Antibody variants against a Corynebacterium metallo-endopeptidase

The target is an ImmA/IrrE family metallo-endopeptidase from Corynebacterium, or possibly one domain of it: MITNPDLARLAESMGVRLQRHDGGPKGLYFDDTRTISTRRGLTIAEYRSTLAHELAHAHYRDVPCRDPVRHARQERRADRWAARLLLDGVDVAGALQWHNHHRAPAAHDLEVTHHLLDTYLNMARTGLSTT

The starting binder is an antibody Fv: VH: EVQLVQSGAEVKKPGESLKISCKGSGYWFSNDRIGWVRQMPGKGLEWMGIILFSNGKTRYSPSFQGQVTISADKSITTAYLQWSSLKASDTAMYYCARNLGFIILGMQHWGQGTLVTVSS VL: DIVMTQTPLSSPVTLGQPASISCRSSQSVEDEFGEVKFYWLQQRPGQPPRLLIYEASLRASGVPDRFSGSGAGTDFTLKISRVEAEDVGVYYCMQGVGRPITFGGGTKVEIK

A model of the two together, with the target as the first chain:
Amino acid sequence: MITNPDLARLAESMGVRLQRHDGGPKGLYFDDTRTISTRRGLTIAEYRSTLAHELAHAHYRDVPCRDPVRHARQERRADRWAARLLLDGVDVAGALQWHNHHRAPAAHDLEVTHHLLDTYLNMARTGLSTT
Amino acid sequence: EVQLVQSGAEVKKPGESLKISCKGSGYWFSNDRIGWVRQMPGKGLEWMGIILFSNGKTRYSPSFQGQVTISADKSITTAYLQWSSLKASDTAMYYCARNLGFIILGMQHWGQGTLVTVSS
Amino acid sequence: DIVMTQTPLSSPVTLGQPASISCRSSQSVEDEFGEVKFYWLQQRPGQPPRLLIYEASLRASGVPDRFSGSGAGTDFTLKISRVEAEDVGVYYCMQGVGRPITFGGGTKVEIK
Repeated sequence: MITNPDLARLAESMGVRLQRHDGGPKGLYFDDTRTISTRRGLTIAEYRSTLAHELAHAHYRDVPCRDPVRHARQERRADRWAARLLLDGVDVAGALQWHNHHRAPAAHDLEVTHHLLDTYLNMARTGLSTT
Repeated sequence: EVQLVQSGAEVKKPGESLKISCKGSGYWFSNDRIGWVRQMPGKGLEWMGIILFSNGKTRYSPSFQGQVTISADKSITTAYLQWSSLKASDTAMYYCARNLGFIILGMQHWGQGTLVTVSS
Repeated sequence: DIVMTQTPLSSPVTLGQPASISCRSSQSVEDEFGEVKFYWLQQRPGQPPRLLIYEASLRASGVPDRFSGSGAGTDFTLKISRVEAEDVGVYYCMQGVGRPITFGGGTKVEIK
């Protein structure tokens, strides 16, 4: 599994600065300064999933978009990228089997949000999650 | 900084075995992949296959399935490309490349290449 | 297999002038979510390939802004706005949506 130090090293290799903030959204990405800000007080699963999601915006060089359809596409793309980053090569099937296919406890053990696990599983159903 | 360092050039005879290596250095992600690419003299690039370091799972191009073996030792961040019986037509430059399969990180690192010459 | 067809095969260019390289895929290189798995590589003489462009149009780290990629669907273009001596080499397109991963046949850029 990719660790928090691994995510920090990835951000550095991408030229992305990391900072923290209080209140508001879980994560923010500012492309003009290539800076990610994550909210303090997040759980491990929330922090990992949020940071991976914001790194996806850095990868794609995403900027704010006023069109709701285009915005939603950017967010879904970032979720898919983050899900691949955190869960590709991980024994997700084993975690699900151990928990009798209950996704919430499996996501907890995988240290990702339920939402990110769902994103990954939807991609696997469509055949995009492997080599 | 990530680097891929390949083993040195090889001169072999037909029928001999060979195993060449690609060692990653710098920091390494648990879900990193190494792909192998062949470039025959004066020719273009051909994807041979890929290995996922975390579980050793491989995928081969149909053209190379059964012709070579891709393996890895994740404890030393090293991937391998192996022939049981070389042919003269295996004479080529062989490159390894990081994340050649899913280019998730927007970064792709290539080894310096290993020249394999097979002649009688 | 997805066939990648590059034109021209050779592009001799006067130093400081533009170059344009085309790549056509035999089928879409967009995945089912609309993401473009299309890349440009540069191979200088005697060197390994180097990533120039990912997502059809995004420059990789350290790639100068005289390189630009464009295109959608099955038709893609790499442009060098002002060719420099260091740009001599072979350029390959690559698709990452299908398996096997496939490359174009290459375009040799050289100074005339």

The site combines hydrophobic helix residues (Leu10, Trp81, Leu85), arginines (Arg73, Arg77, Arg80, Arg84), His59 and Tyr60, a loop bearing Asp88, and both ends of the chain. Binder residues are marked HC (heavy chain) or LC (light chain); unmarked residues are the target's. Numbering runs sequentially along each chain.

All structures and substitution effects are inferred from computer modelling, not measured. Each variant is built on and compared with the template, the best design so far.

1. What follows from HC Leu52→Ile, HC Leu105→Ser and LC Phe33→Tyr? Prediction: The variant ranks worse. In CDR-H3, serine gives up the leucine's packing against Leu10 and Trp81, a plausible cost in this pose. LC Tyr33 adds hydrogen bonds to Thr126 and the Arg80 backbone, but LC Glu35 loses its salt bridge to Arg80.

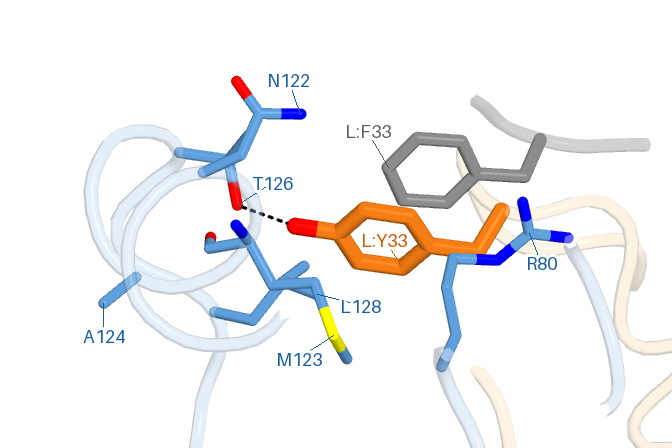
LC Phe33→Tyr near Arg80, Met123 and Thr126, with the old side chain gray, the new one orange and target residues blue. In every panel, a dashed line is a polar contact in that particular model; the text goes by what most predictions agree on, which may be fewer bonds.

2. How do HC Leu52→Ile, HC Asn55→His and LC Leu58→Val fare? Prediction: Predicted affinity is far lower. The template's leucines rest against Gly89 and Tyr60, respectively, while HC Asn55 has no lasting contact. The variant cannot be placed reliably, so the cause is unclear.

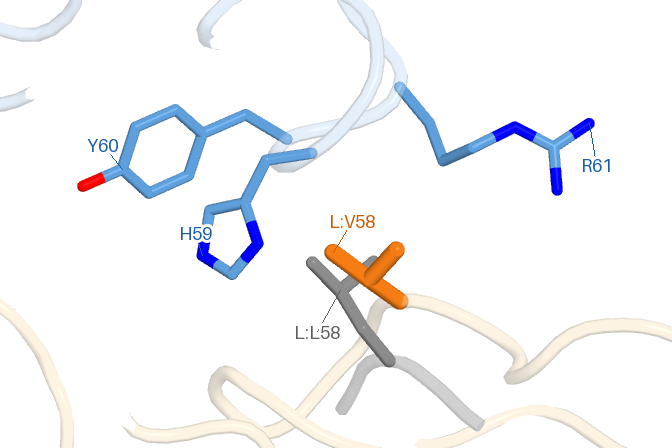
LC Leu58→Val beside His59, Tyr60 and Arg61.

3. What about HC Arg59→Tyr with LC Tyr54→Lys and LC Leu58→Met? Prediction: This is a much poorer predicted binder. Previously, HC Arg59 met Thr131, LC Leu58 met Tyr60, and the framework residue LC Tyr54 lay against His59 and hydrogen-bonded to its backbone. Disturbing both regions may be too much, though no dependable pose confirms this.

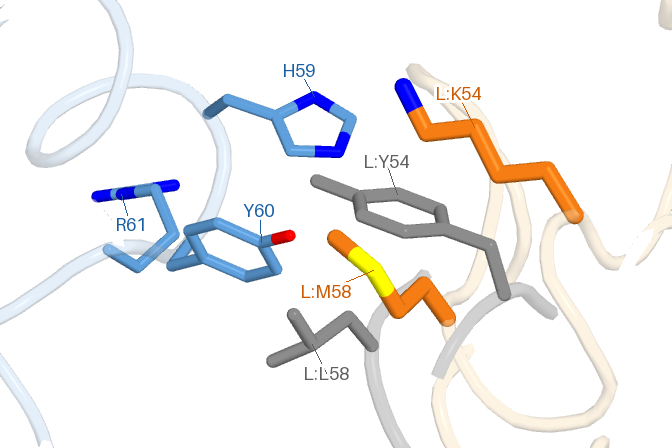
LC Leu58→Met and LC Tyr54→Lys with His59, Tyr60 and Arg61.

4. Where do HC Ile104→Leu, HC Leu105→Trp and LC Arg99→Asn lead? Prediction: The variant underperforms in silico. HC residue 104 trades His59, Trp81 and Arg84 for Thr131, and the tryptophan fails to take over the packing on Leu10 and Trp81. Hydrophobicity alone seems insufficient here. LC Asn99 also loses the arginine's hydrogen bond to the Thr131 backbone.

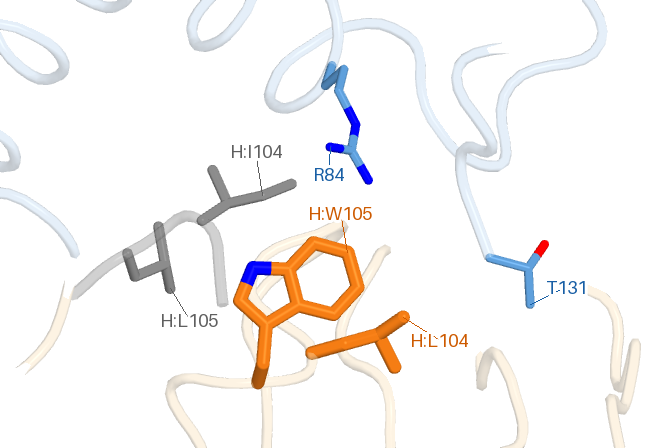
HC Ile104→Leu and HC Leu105→Trp near Arg84 and Thr131, with the old binder laid onto the new pose.

5. What happens with HC Ile104→Arg, HC Leu105→Thr and LC Phe33→Tyr? Prediction: They are predicted to destabilize the complex greatly. No trustworthy pose emerges. HC Ile104 lay against Trp81 and Arg84, so arginine there might be repelled, while threonine offers less nonpolar surface to Leu10 and Trp81.

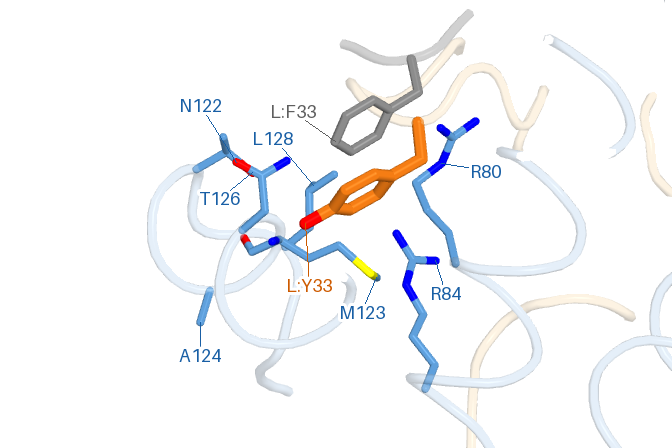
LC Phe33→Tyr near Arg80, Met123 and Leu128, with the variant laid onto the template's pose.

6. How do HC Ser30→Met, HC Met107→Asn and LC Tyr54→His compare? Prediction: The ranking is about the same, and the template stays. Both HC positions only graze the target, before and after. LC His54 still packs against His59 without the tyrosine's hydrogen bond, a loss perhaps offset by new bonds from HC Arg59 to Thr131.

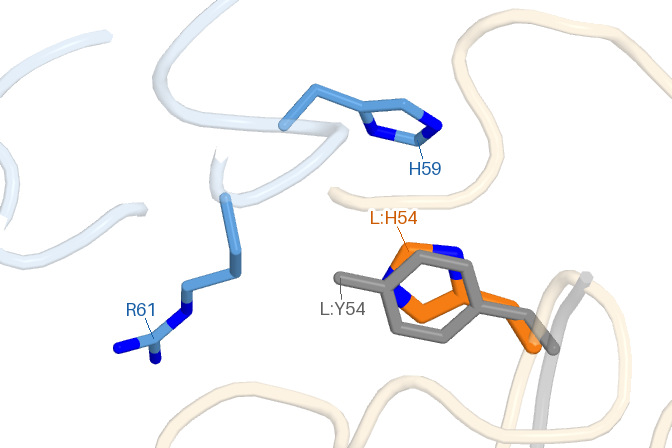
LC Tyr54→His beside His59 and Arg61.

7. What results from HC Leu52→Tyr, LC Asp31→Tyr and LC Glu35→Trp? Prediction: The variant ranks far worse. In the template, LC Glu35 engages Tyr60 and Arg77 and forms a salt bridge with Arg80, while LC Asp31 brushes Arg84. Replacing two acids with bulky rings probably suits this basic patch badly, but the new pose is too uncertain to tell.

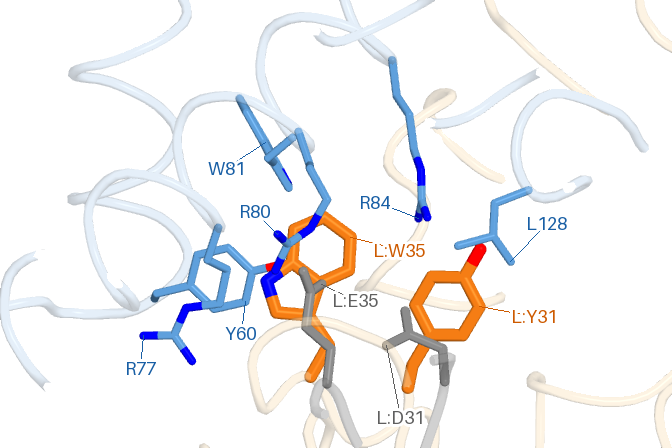
LC Glu35→Trp and LC Asp31→Tyr near Arg77, Arg80 and Arg84, with the variant laid onto the template's pose.

8. How do HC Phe102→Gly, LC Glu35→Asp and LC Leu58→Ile fare? Prediction: Predicted affinity is higher, and this becomes the template. Glycine removes a ring that hardly reached the target, possibly letting CDR-H3 settle, since HC Leu100 now meets Leu10. LC Asp35 loses the hydrogen bond to Tyr60 but keeps the Arg80 salt bridge, and LC Ile58 stays against Tyr60. No single substitution can take the credit.

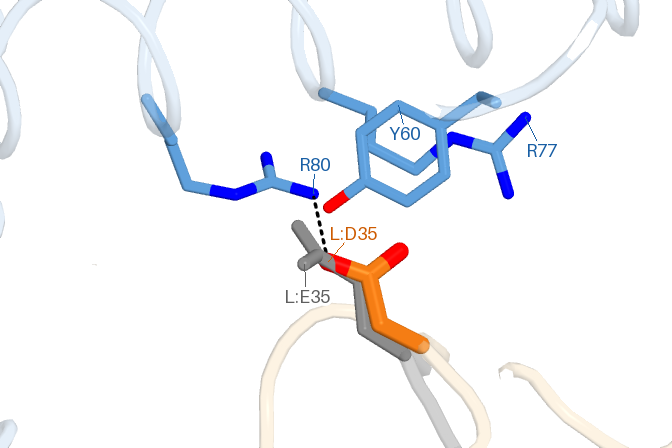
LC Glu35→Asp with Tyr60, Arg77 and Arg80.

9. What do HC Asn31→Val, HC Gly101→Trp and LC Arg99→Gln do? Prediction: They give a poorer predicted binder. Tryptophan gains packing against Leu10 and Leu85, but HC Leu100 leaves Leu10. The other two substitutions remove hydrogen bonds to the backbones of Leu85 and Thr131, which may outweigh the added nonpolar contact.

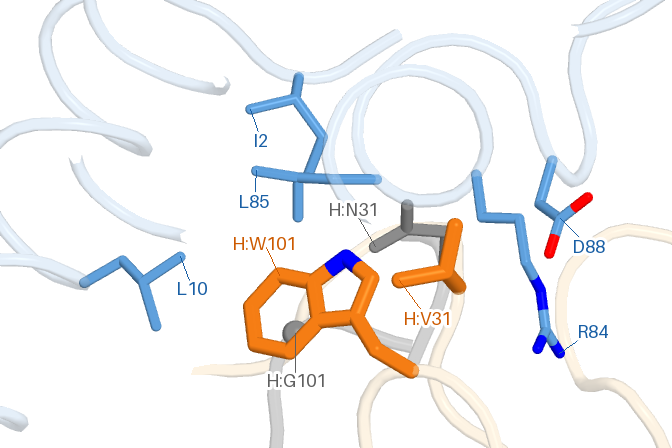
HC Asn31→Val and HC Gly101→Trp among Ile2, Leu10 and Leu85.

10. What is the effect of HC Arg33→Tyr, HC Ile103→Phe and LC Ile58→Leu? Prediction: The set is predicted to destabilize the complex. Neutral tyrosine loses the arginine's salt bridge to Asp88 and its hydrogen bond to the Thr130 backbone, a likely penalty. HC Phe103 does not retain the isoleucine's hold on Trp81 and Leu85, whereas LC Leu58 keeps Tyr60 and adds Arg61.

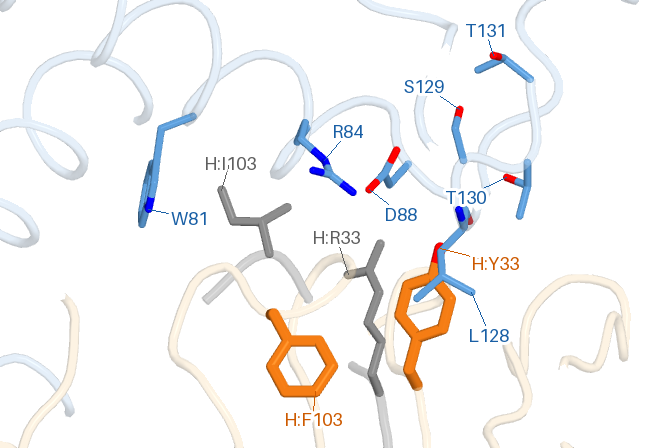
HC Arg33→Tyr and HC Ile103→Phe with Trp81, Asp88 and Thr130.

11. Where do HC Asn31→Lys, HC Arg33→Asn and LC Phe33→Gln lead? Prediction: Predicted affinity is much lower. The pose shifts, with HC Lys31 bonding to the backbone of Asp88 instead of Leu85 and LC Gln33 still against Arg80 and Met123. Salt bridges from HC Arg33 to Asp88 and LC Asp35 to Arg80 disappear; a new one from LC Asp31 to Arg84 apparently cannot compensate.

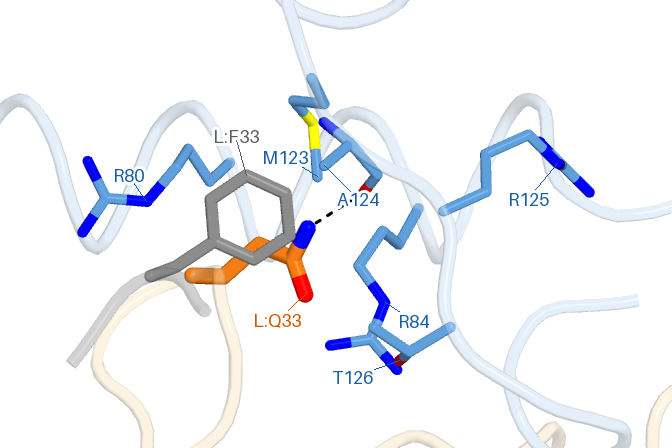
LC Phe33→Gln near Arg80 and Met123, with the old binder laid onto the new pose.

12. What about HC Leu52→Tyr, HC Lys57→Tyr and LC Lys37→Trp? Prediction: The variant underperforms severely in silico. HC Tyr52 gains contact with Gly89, Thr130 and Thr131, and LC Trp37 with Arg84, while HC residue 57 leaves Thr131 and LC Asp35 leaves Arg77. These mixed changes do not explain so large a drop.

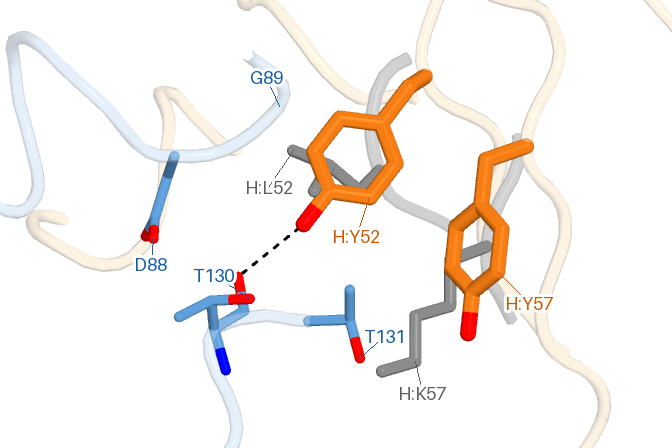
HC Leu52→Tyr and HC Lys57→Tyr beside Gly89, Thr130 and Thr131.

13. What happens with HC Gly101→Pro, HC Ile103→Thr and LC Glu32→Arg? Prediction: The variant outperforms the template in silico and replaces it. In a shifted pose, proline sits against Leu10 and Trp81, and its backbone hydrogen-bonds to Trp81. It may take over the hydrophobic role of HC Ile103, whose replacement only skims the target. LC Arg32 hydrogen-bonds to Thr126, which the glutamate scarcely reached. Either region could account for the gain.

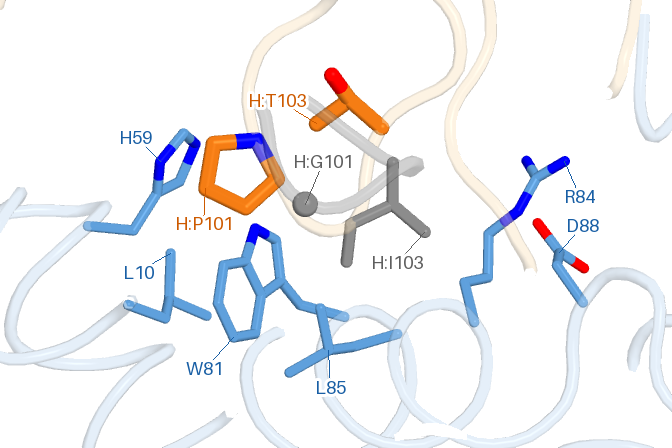
HC Gly101→Pro and HC Ile103→Thr among Leu10, His59, Trp81 and Leu85.

14. What follows from HC Phe29→Tyr, HC Leu100→Gly and LC Arg32→Gln? Prediction: Predicted affinity is essentially unchanged, so the template stays. Tyrosine keeps the packing against Ile2, Asp6 and Leu10 and adds a hydrogen bond to the Leu10 backbone. That may help balance the losses: glycine leaves His59, glutamine only brushes Thr126, and HC Pro101 trades Trp81 for Leu85.

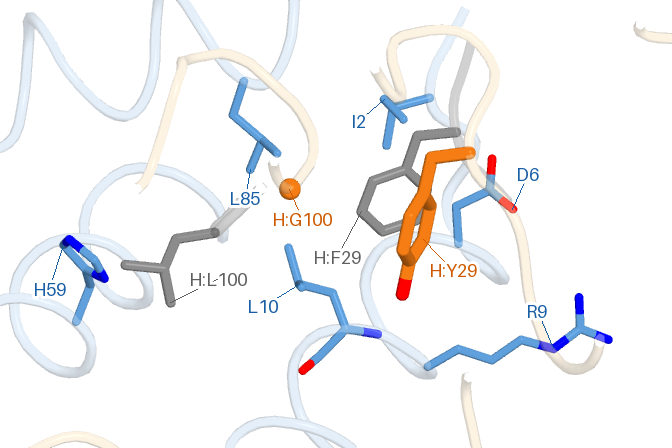
HC Phe29→Tyr and HC Leu100→Gly with Ile2, Asp6, Leu10 and His59.

15. How do HC Phe29→Leu, HC Leu105→Ser and LC Phe33→Tyr compare? Prediction: Together they are predicted to stabilize the complex, and all are carried forward. HC Leu29 keeps Ile2, Asp6 and Leu10, LC Tyr33 keeps Arg80, and HC Ile104 gains Ser129, so the contacts explain little. Two of these substitutions appeared in variant 1. There HC Leu105 had packing to lose; in this template it has none, which may be why serine is now tolerated.

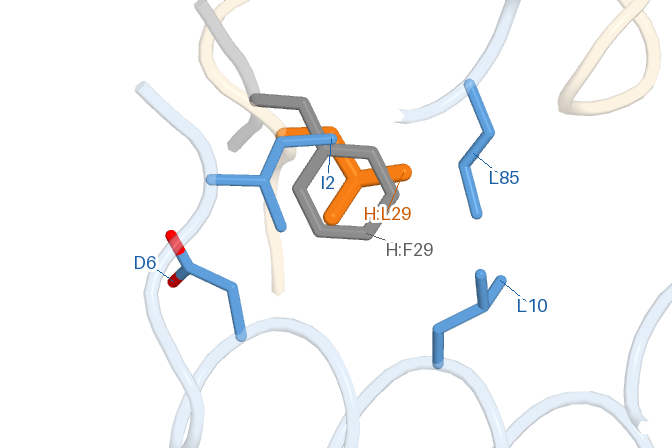
HC Phe29→Leu beside Ile2, Asp6 and Leu10.

16. What results from HC Arg33→Trp, HC Leu52→Asn and HC Arg59→Gly? Prediction: This is a far poorer predicted binder. Tryptophan reaches Thr131 but cannot form the Asp88 salt bridge, and glycine forfeits the hydrogen bonds to Ser129 and Thr131. HC residue 52 remains marginal, so removing the arginines is the likelier cause.

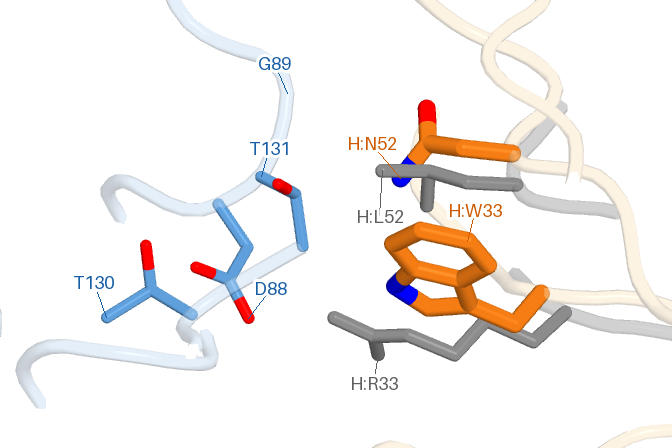
HC Arg33→Trp and HC Leu52→Asn with Asp88, Gly89 and Thr131.

17. What do HC Phe53→Leu, HC Ser54→Ala and LC Ala56→Val do? Prediction: The variant ranks about level with the template and is not kept. Alanine rests against Gly89 as serine did, suggesting that the hydroxyl is dispensable. The other two positions make no consistent contact before or after.

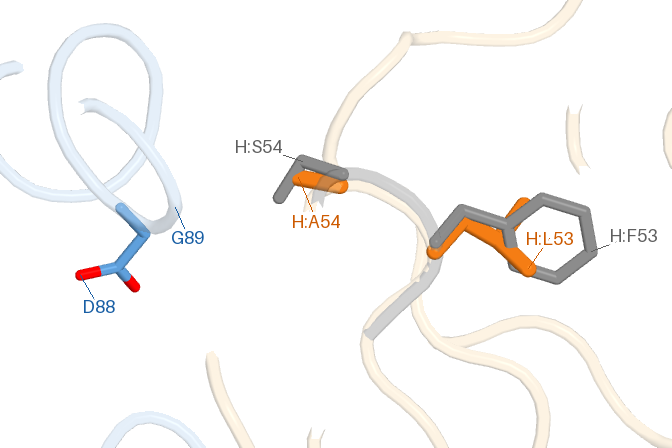
HC Ser54→Ala and HC Phe53→Leu near Asp88 and Gly89.

The best design is variant 15, which includes the substitutions of variants 8 and 13. It ranks far better than the start and has a confidently predicted interface: VH: EVQLVQSGAEVKKPGESLKISCKGSGYWLSNDRIGWVRQMPGKGLEWMGIILFSNGKTRYSPSFQGQVTISADKSITTAYLQWSSLKASDTAMYYCARNLPGTISGMQHWGQGTLVTVSS VL: DIVMTQTPLSSPVTLGQPASISCRSSQSVEDRYGDVKFYWLQQRPGQPPRLLIYEASIRASGVPDRFSGSGAGTDFTLKISRVEAEDVGVYYCMQGVGRPITFGGGTKVEIK

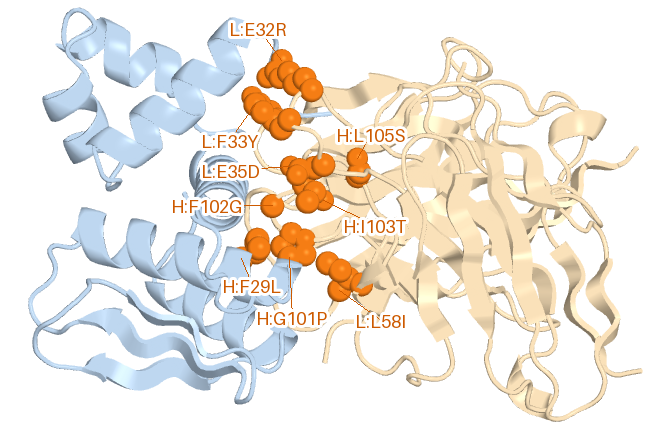
The final complex, with the target pale blue, the binder pale orange and side chains that differ from the start as orange spheres.

Because the substitutions came in groups, the preferences of individual positions are inferences. The predictions favor complementary charges: arginine at HC 33 for Asp88, and an acid at LC 35, where the final aspartate pairs with Arg73 and Arg80. They also favor long hydrogen-bond donors along the target's C-terminal tail, with HC Arg59 and LC Arg99 reaching Thr131. LC Arg32 bonds around Thr126, although a variant with glutamine there ranks similarly.

On the hydrophobic patch, they favor compact nonpolar side chains: HC Leu29 against Ile2 and Leu10, and HC Pro101 against Leu10 and Trp81. Nearby, HC Tyr27 hydrogen-bonds to Ser13 and HC Asn31 to the Leu85 backbone. Rings at LC 33 and LC 54 cover Arg80 and His59, and LC Ile58 meets Tyr60.

The predictions disfavor sets that remove the salt bridges or the arginines holding Thr131, replace HC Leu52, or introduce large aromatics into CDR-H3 or in place of charged residues. Extra contact alone does not raise predicted affinity, and what CDR-H3 tolerates appears to depend on the pose.